# Editing a nanobody against a virulence factor domain-containing protein

Target, a virulence factor domain-containing protein (possibly a single domain): MINIKIMYWKEIPVQILVEDSCIKRSVELDQRFQQAVDSIAMFDGSMGTDAYLDGWQWIESKSNMTLEIAIDKLTKYYNEGVPDNFVSNIRDQIKNGSRNESPGSIEKWINHDKPI

Starting nanobody: QVQLQESGGGLVQPGGSLRLSCAASGSIFRFIGMGWYRQTPGNQRELVATITSLDTTYYADSLKGRFTISRENAENTVYLQMNSLKPEDTAIYYCKYALVNTDGSLERYWGQGTQVTVSS

The target site spans helices bearing Gln34, Asp38, Tyr52, Leu53 and Asp54, a loop around Met47, and strands bearing Lys5, Met7, Gln15, Lys24, Trp56 and Trp58. Numbering is sequential along each chain, not by an antibody scheme. All structures and binding effects here are computed, not measured.

## Round 1

What does L54R do in CDR2?

Predicted affinity is essentially unchanged, so the starting nanobody remains the working design. Arginine keeps leucine's packing against target Gln34 and Gln35 but leaves Gln31 and Asp38, suggesting some latitude here.

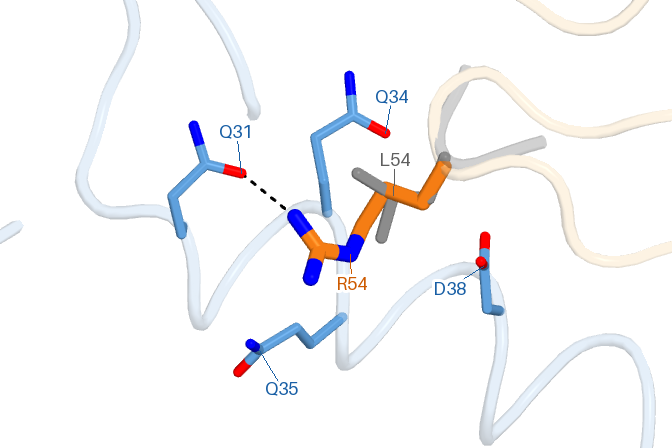
L54R beside target Gln31, Gln34, Gln35 and Asp38, with the old side chain gray, the new orange and target residues blue. Only one of the repeated predictions is pictured each time, with dashes for its possible hydrogen bonds; the text goes by what most predictions agree on, which may be fewer bonds.

## Round 2

How do T50W, T52K and Y58L fare together?

The calculation strongly disfavors them and finds no reliable binding arrangement. Binder Thr52 normally hydrogen-bonds to target Asp38, while binder Tyr58 rests on the target's Met47 loop. Two larger CDR2 side chains may crowd this patch.

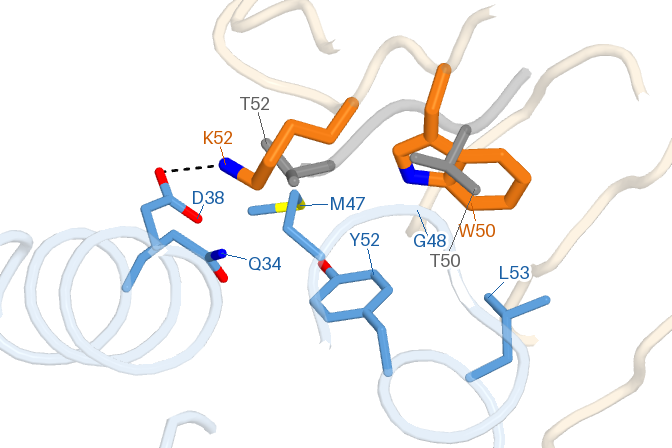
T52K and T50W near target Asp38, Met47 and Tyr52.

## Round 3

What follows from G33F, G35F and T52S?

Predicted affinity decreases sharply. Serine keeps the hydrogen bond to target Asp38 but loses threonine's packing. The CDR1 phenylalanines reach target Tyr52, Leu53 and Trp56, which the glycines only graze, yet the binder shifts, perhaps to accommodate them.

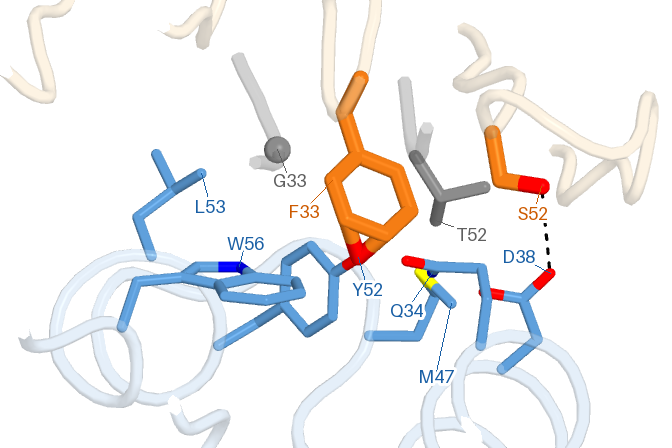
T52S and G33F with target Asp38, Tyr52 and Trp56.

## Round 4

What about S53I, Y58P and L99F?

The modelled interface deteriorates greatly, and the binder moves. Isoleucine replaces serine's hydrogen bond to target Gln34 with packing, proline loses target Gly48, and phenylalanine gives up leucine's hold on target Trp56 and Trp58. Any of these could contribute.

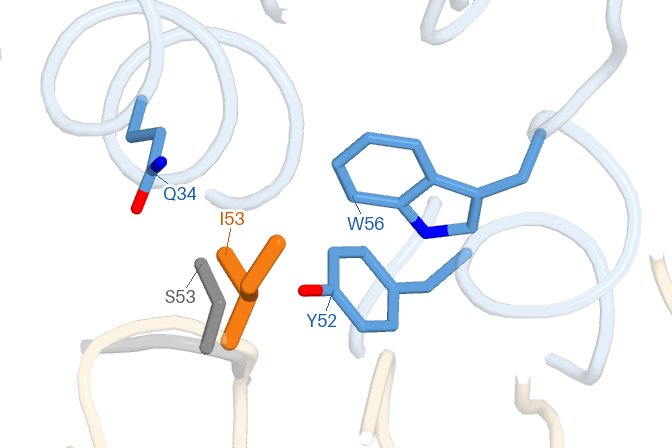
S53I among target Gln34, Tyr52 and Trp56.

## Round 5

How does the design respond to L54S, K96L and R108Y?

The set is predicted to impair binding. In a shifted pose, serine hydrogen-bonds to target Asp38 and tyrosine to the target Leu53 backbone. CDR3, however, loses its salt bridges to target Asp50 and Asp54, plausibly leaving that acidic patch poorly compensated.

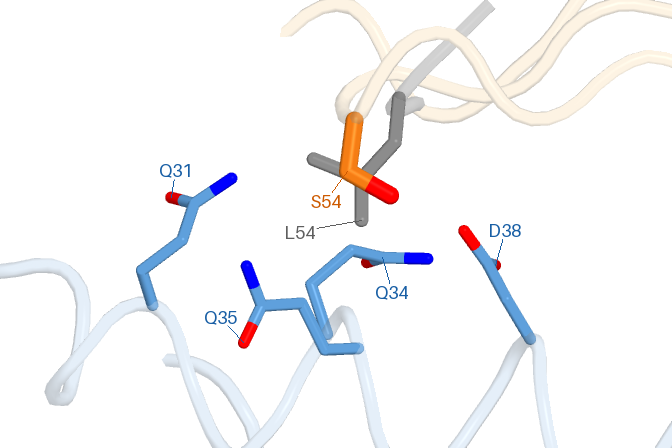
L54S beside target Gln34, Gln35 and Asp38.

## Round 6

What do I32V, T52F and N101S change?

Predicted affinity decreases steeply. Phenylalanine reaches target Ala41 but cannot hydrogen-bond to Asp38 as threonine does. The binder repositions, the shorter valine loses target Met7, and binder position 101 still has no stable partner.

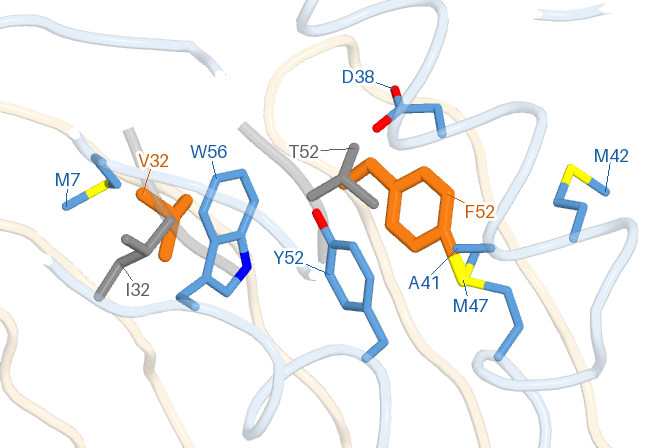
T52F and I32V with target Met7, Asp38, Ala41 and Trp56.

## Round 7

What does T52W do alone?

It is predicted to impair binding severely. Tryptophan still lies against target Met47 and Tyr52, but the Asp38 hydrogen bond disappears and the binder shifts. This isolated edit suggests that threonine's compact shape and hydroxyl suit the spot.

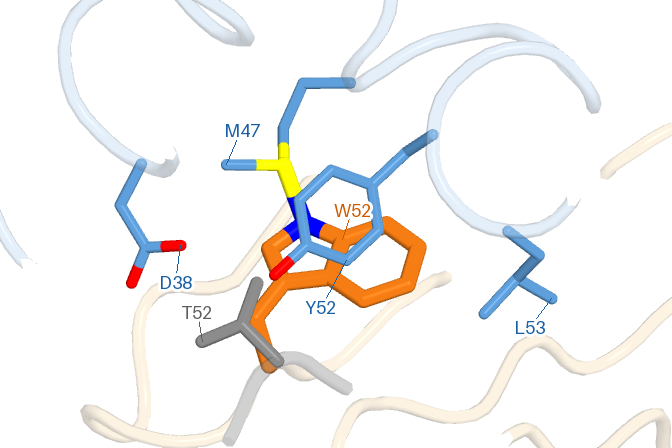
T52W near target Asp38, Met47 and Tyr52.

## Round 8

Where do G35L, Y58E and V100K lead?

They are heavily disfavored by the calculation. Lysine gains a salt bridge to target Glu28, but valine's backbone pairing with target Trp56 is gone. Glutamate covers less of the target's Met47 loop than tyrosine, and leucine adds bulk against it. These changes may outweigh the new charge pair.

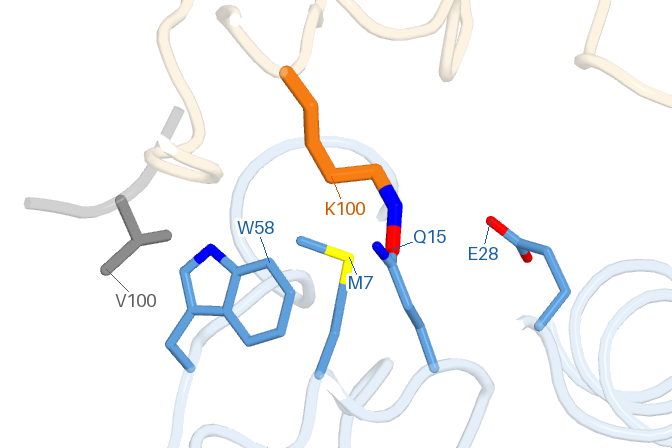
V100K with target Met7, Gln15 and Glu28, the old binder overlaid on the new pose.

## Round 9

What happens with T56F, A98I and R108N?

The modelled interface deteriorates markedly. Phenylalanine reaches target Met42 and Met47 but sacrifices threonine's hydrogen bond to Asp38. The binder shifts, isoleucine meets target Leu53 instead of Asp54, and asparagine drops arginine's salt bridge. Added hydrophobic contact apparently cannot compensate.

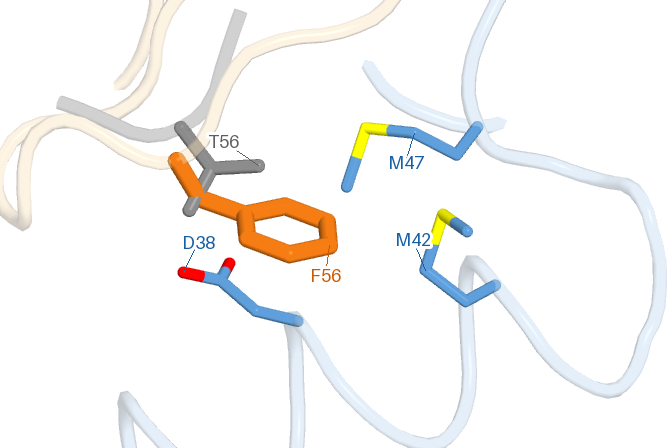
T56F against target Asp38, Met42 and Met47.

## Round 10

How do R30I, N101D and R108Y fare?

Predicted affinity increases, and all three enter the working design. Isoleucine lies against target Gln15, whereas arginine only brushed Glu28. Tyrosine trades the target Asp54 salt bridge for packing on Leu53 and Asp54 and a hydrogen bond to the Leu53 backbone. The aspartate has no lasting contact.

As the pose changes, binder Phe31 disengages and binder Phe29 meets target Ser26. No single edit can take the credit, and R108Y also appears in the disfavored set of round 5.

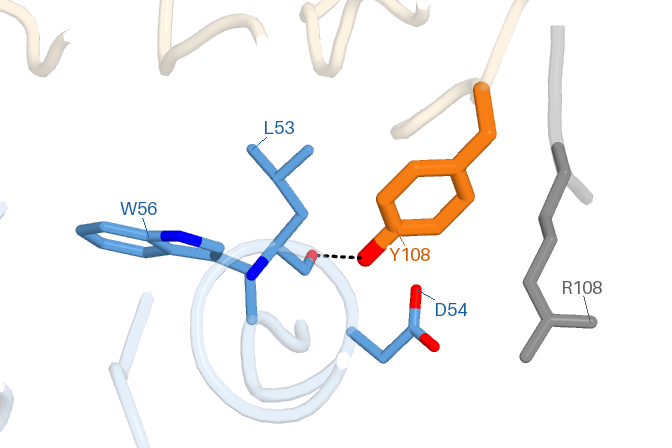
R108Y with target Leu53, Asp54 and Trp56, the old binder overlaid on the new pose.

## Round 11

What comes of I30Y, I32V and T50E?

They are predicted to impair binding greatly. Tyrosine broadens contact around target Gln15, and valine retains target Met7 and Trp56. Glutamate hydrogen-bonds to the target Gly48 backbone, but holding a charge against Met47 and Tyr52, where threonine sat, may be costly.

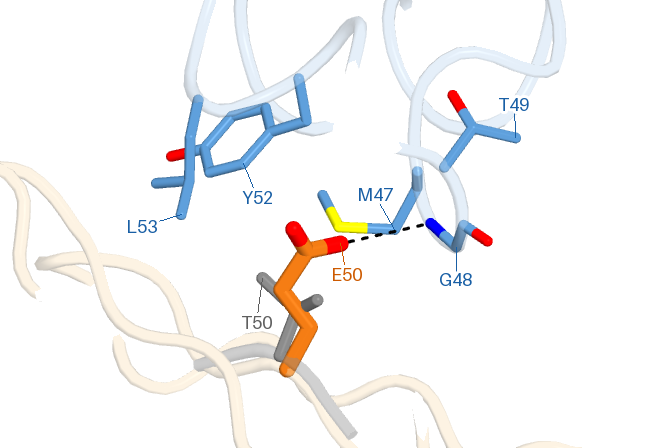
T50E among target Met47, Gly48 and Tyr52.

## Round 12

What does I30K do by itself?

Predicted affinity holds about level, so isoleucine stays. Lysine adds a hydrogen bond to target Gln15 and a salt bridge to Glu28, possibly offset by CDR3 losing backbone hydrogen bonds to target Lys5 and Lys24.

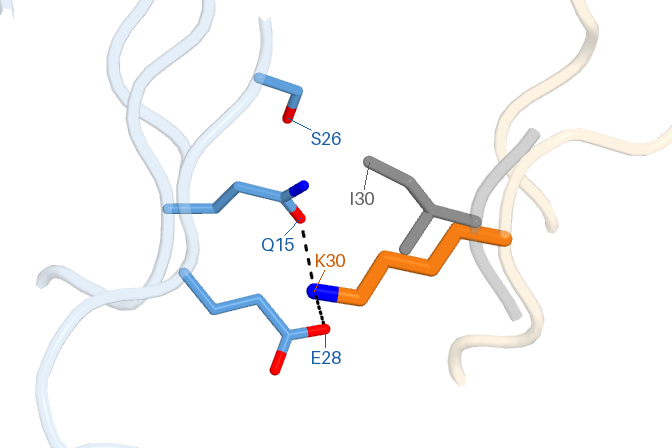
I30K beside target Gln15, Ser26 and Glu28.

## Round 13

What about G33I, T56K and Y58I?

This combination is strongly disfavored by the calculation. It removes the threonine hydroxyl that bonds to target Asp38 and the ring covering target Met42, Met47 and Gly48. The variant cannot be placed reliably, so its contacts are unknown.

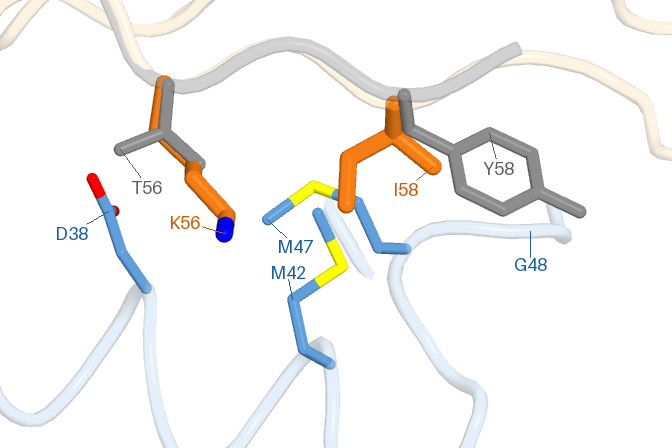
Y58I and T56K near target Asp38, Met42 and Met47, the variant overlaid on the earlier pose.

## Round 14

How do I32F, G35Y and T56H affect the model?

Predicted affinity decreases substantially. Phenylalanine keeps target Met7 and Trp56, and histidine keeps the Asp38 hydrogen bond. Tyrosine presses on target Tyr52 and Leu53, while binder Lys96 loses its salt bridge, which may reflect crowding where glycine left room.

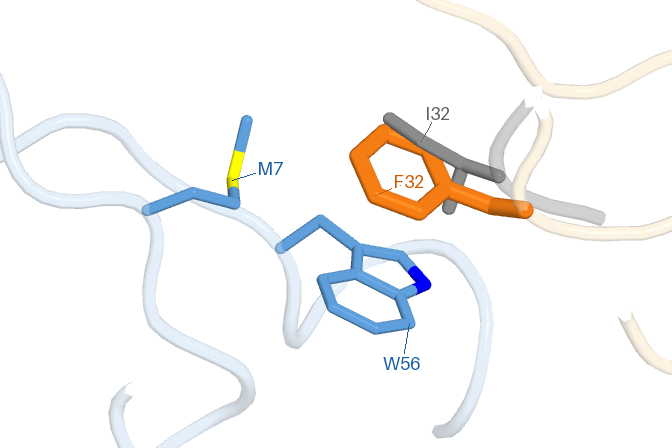
I32F against target Met7 and Trp56.

## Round 15

What is the effect of Y108P in CDR3?

The modelled interface improves, and proline joins the working design. It gives up tyrosine's contacts with target Leu53 and only grazes Asp54, while binder Leu106 gains target Trp58. Proline's own contacts do not explain the result; its constrained backbone may help position the loop.

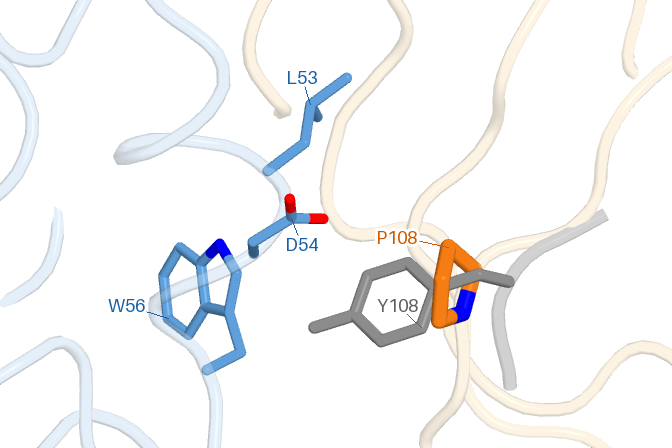
Y108P near target Leu53, Asp54 and Trp56.

## Round 16

What do F29L, Y58L and D103H do?

Predicted affinity decreases. At binder position 29, leucine largely loses the ring's packing on target Leu17, Lys24 and Ser26; at 58, it misses target Gly48. Histidine loses aspartate's backbone hydrogen bond to target Lys24. Thinner contact is a plausible cause.

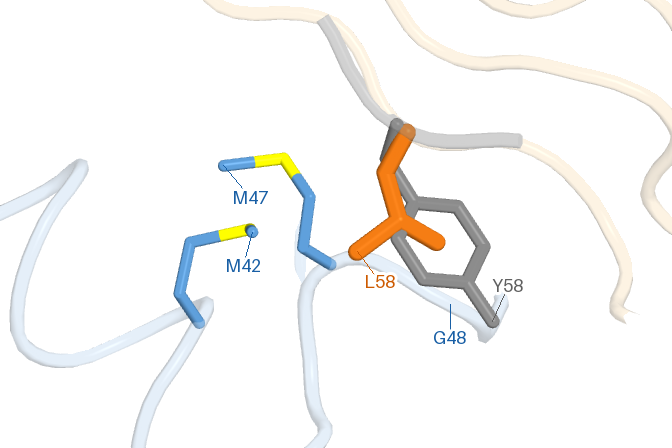
Y58L with target Met42, Met47 and Gly48.

## Round 17

How does the design take I30A, T52Y and K96V?

They are predicted to impair binding badly, and no dependable pose emerges. The edits remove side chains that engage target Gln15, Asp38 and Asp54, respectively. Bulk at binder position 52 is a suspect, given round 7.

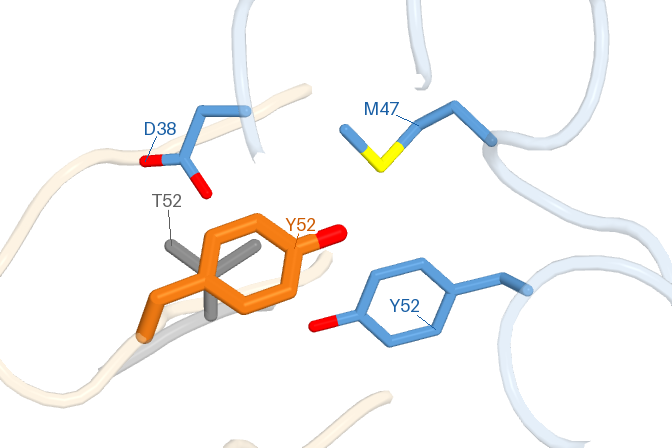
T52Y near target Asp38, Met47 and Tyr52.

## Round 18

What results from G35V, T50W and L106Y?

The modelled interface deteriorates sharply. Valine meets target Leu53, tryptophan retains Met47 and Tyr52, and tyrosine exchanges target Gln57 and Trp58 for Met7 and the Leu53 backbone. Binder Thr52 and Thr56 lose some packing and Lys96 its salt bridge, suggesting that the added bulk displaces neighbors.

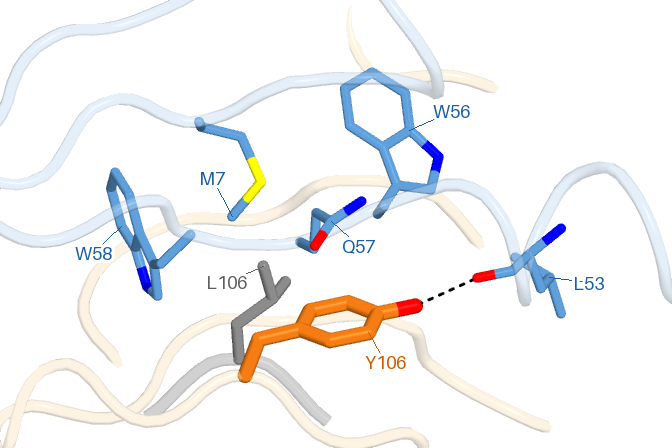
L106Y among target Met7, Leu53, Trp56 and Trp58.

## Round 19

What happens with M34A, G104D and E107R?

The calculation favors them, and they are carried forward. Aspartate keeps glycine's backbone hydrogen bond to target Trp58, touches Leu17, and forms salt bridges with Lys5 and Lys24, despite the like charge of nearby Glu19. Binder position 34 still only skims target Leu53, and 107 has no regular partner. The salt bridges offer a likely explanation, though G104D is not tested alone.

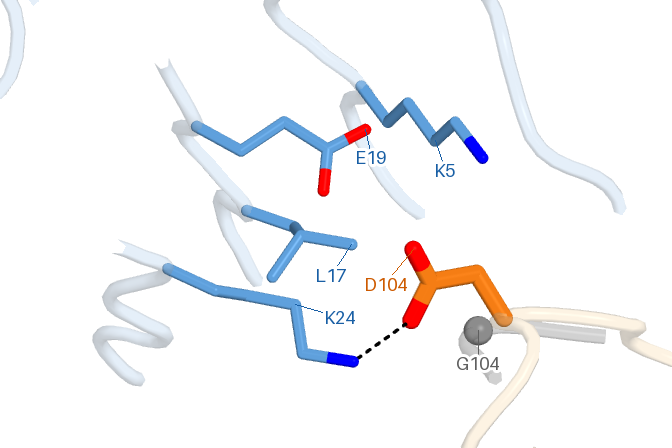
G104D with target Lys5, Leu17, Glu19 and Lys24.

## The resulting design

The best design overall carries R30I, M34A, N101D, G104D, E107R and R108P, and its predicted affinity is far above the starting nanobody's.

Final sequence: QVQLQESGGGLVQPGGSLRLSCAASGSIFIFIGAGWYRQTPGNQRELVATITSLDTTYYADSLKGRFTISRENAENTVYLQMNSLKPEDTAIYYCKYALVDTDDSLRPYWGQGTQVTVSS

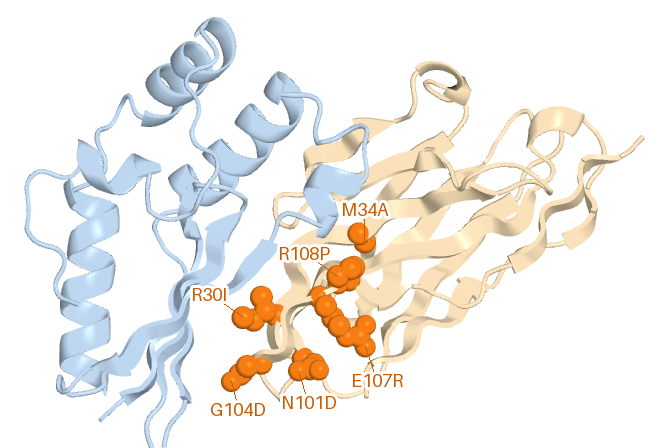
The whole final complex, with the target pale blue, the binder pale orange and changed side chains as orange spheres.

## What does this target want from a binder?

In CDR2, the predictions favor compact hydrogen-bond donors facing target Asp38: binder Thr52, which has the clearest evidence, and Thr56. They also favor aromatic cover from binder Tyr58 on the target's Met47 loop and from binder Phe29 on the strands, with hydrophobic binder Ile32 and Leu106 against target Met7 and Trp56.

In CDR3, they favor complementary charges, with binder Lys96 facing target Asp54 and binder Asp104 facing target Lys5 and Lys24. Proline is preferred to tyrosine at binder position 108, despite touching less.

The predictions argue against bulk at binder position 52. Enlarging binder Gly33, Gly35 or Thr50 also looks risky, though those edits come only in combinations. Extra contact at one position often accompanies a poorer modelled interface when established contacts are lost elsewhere.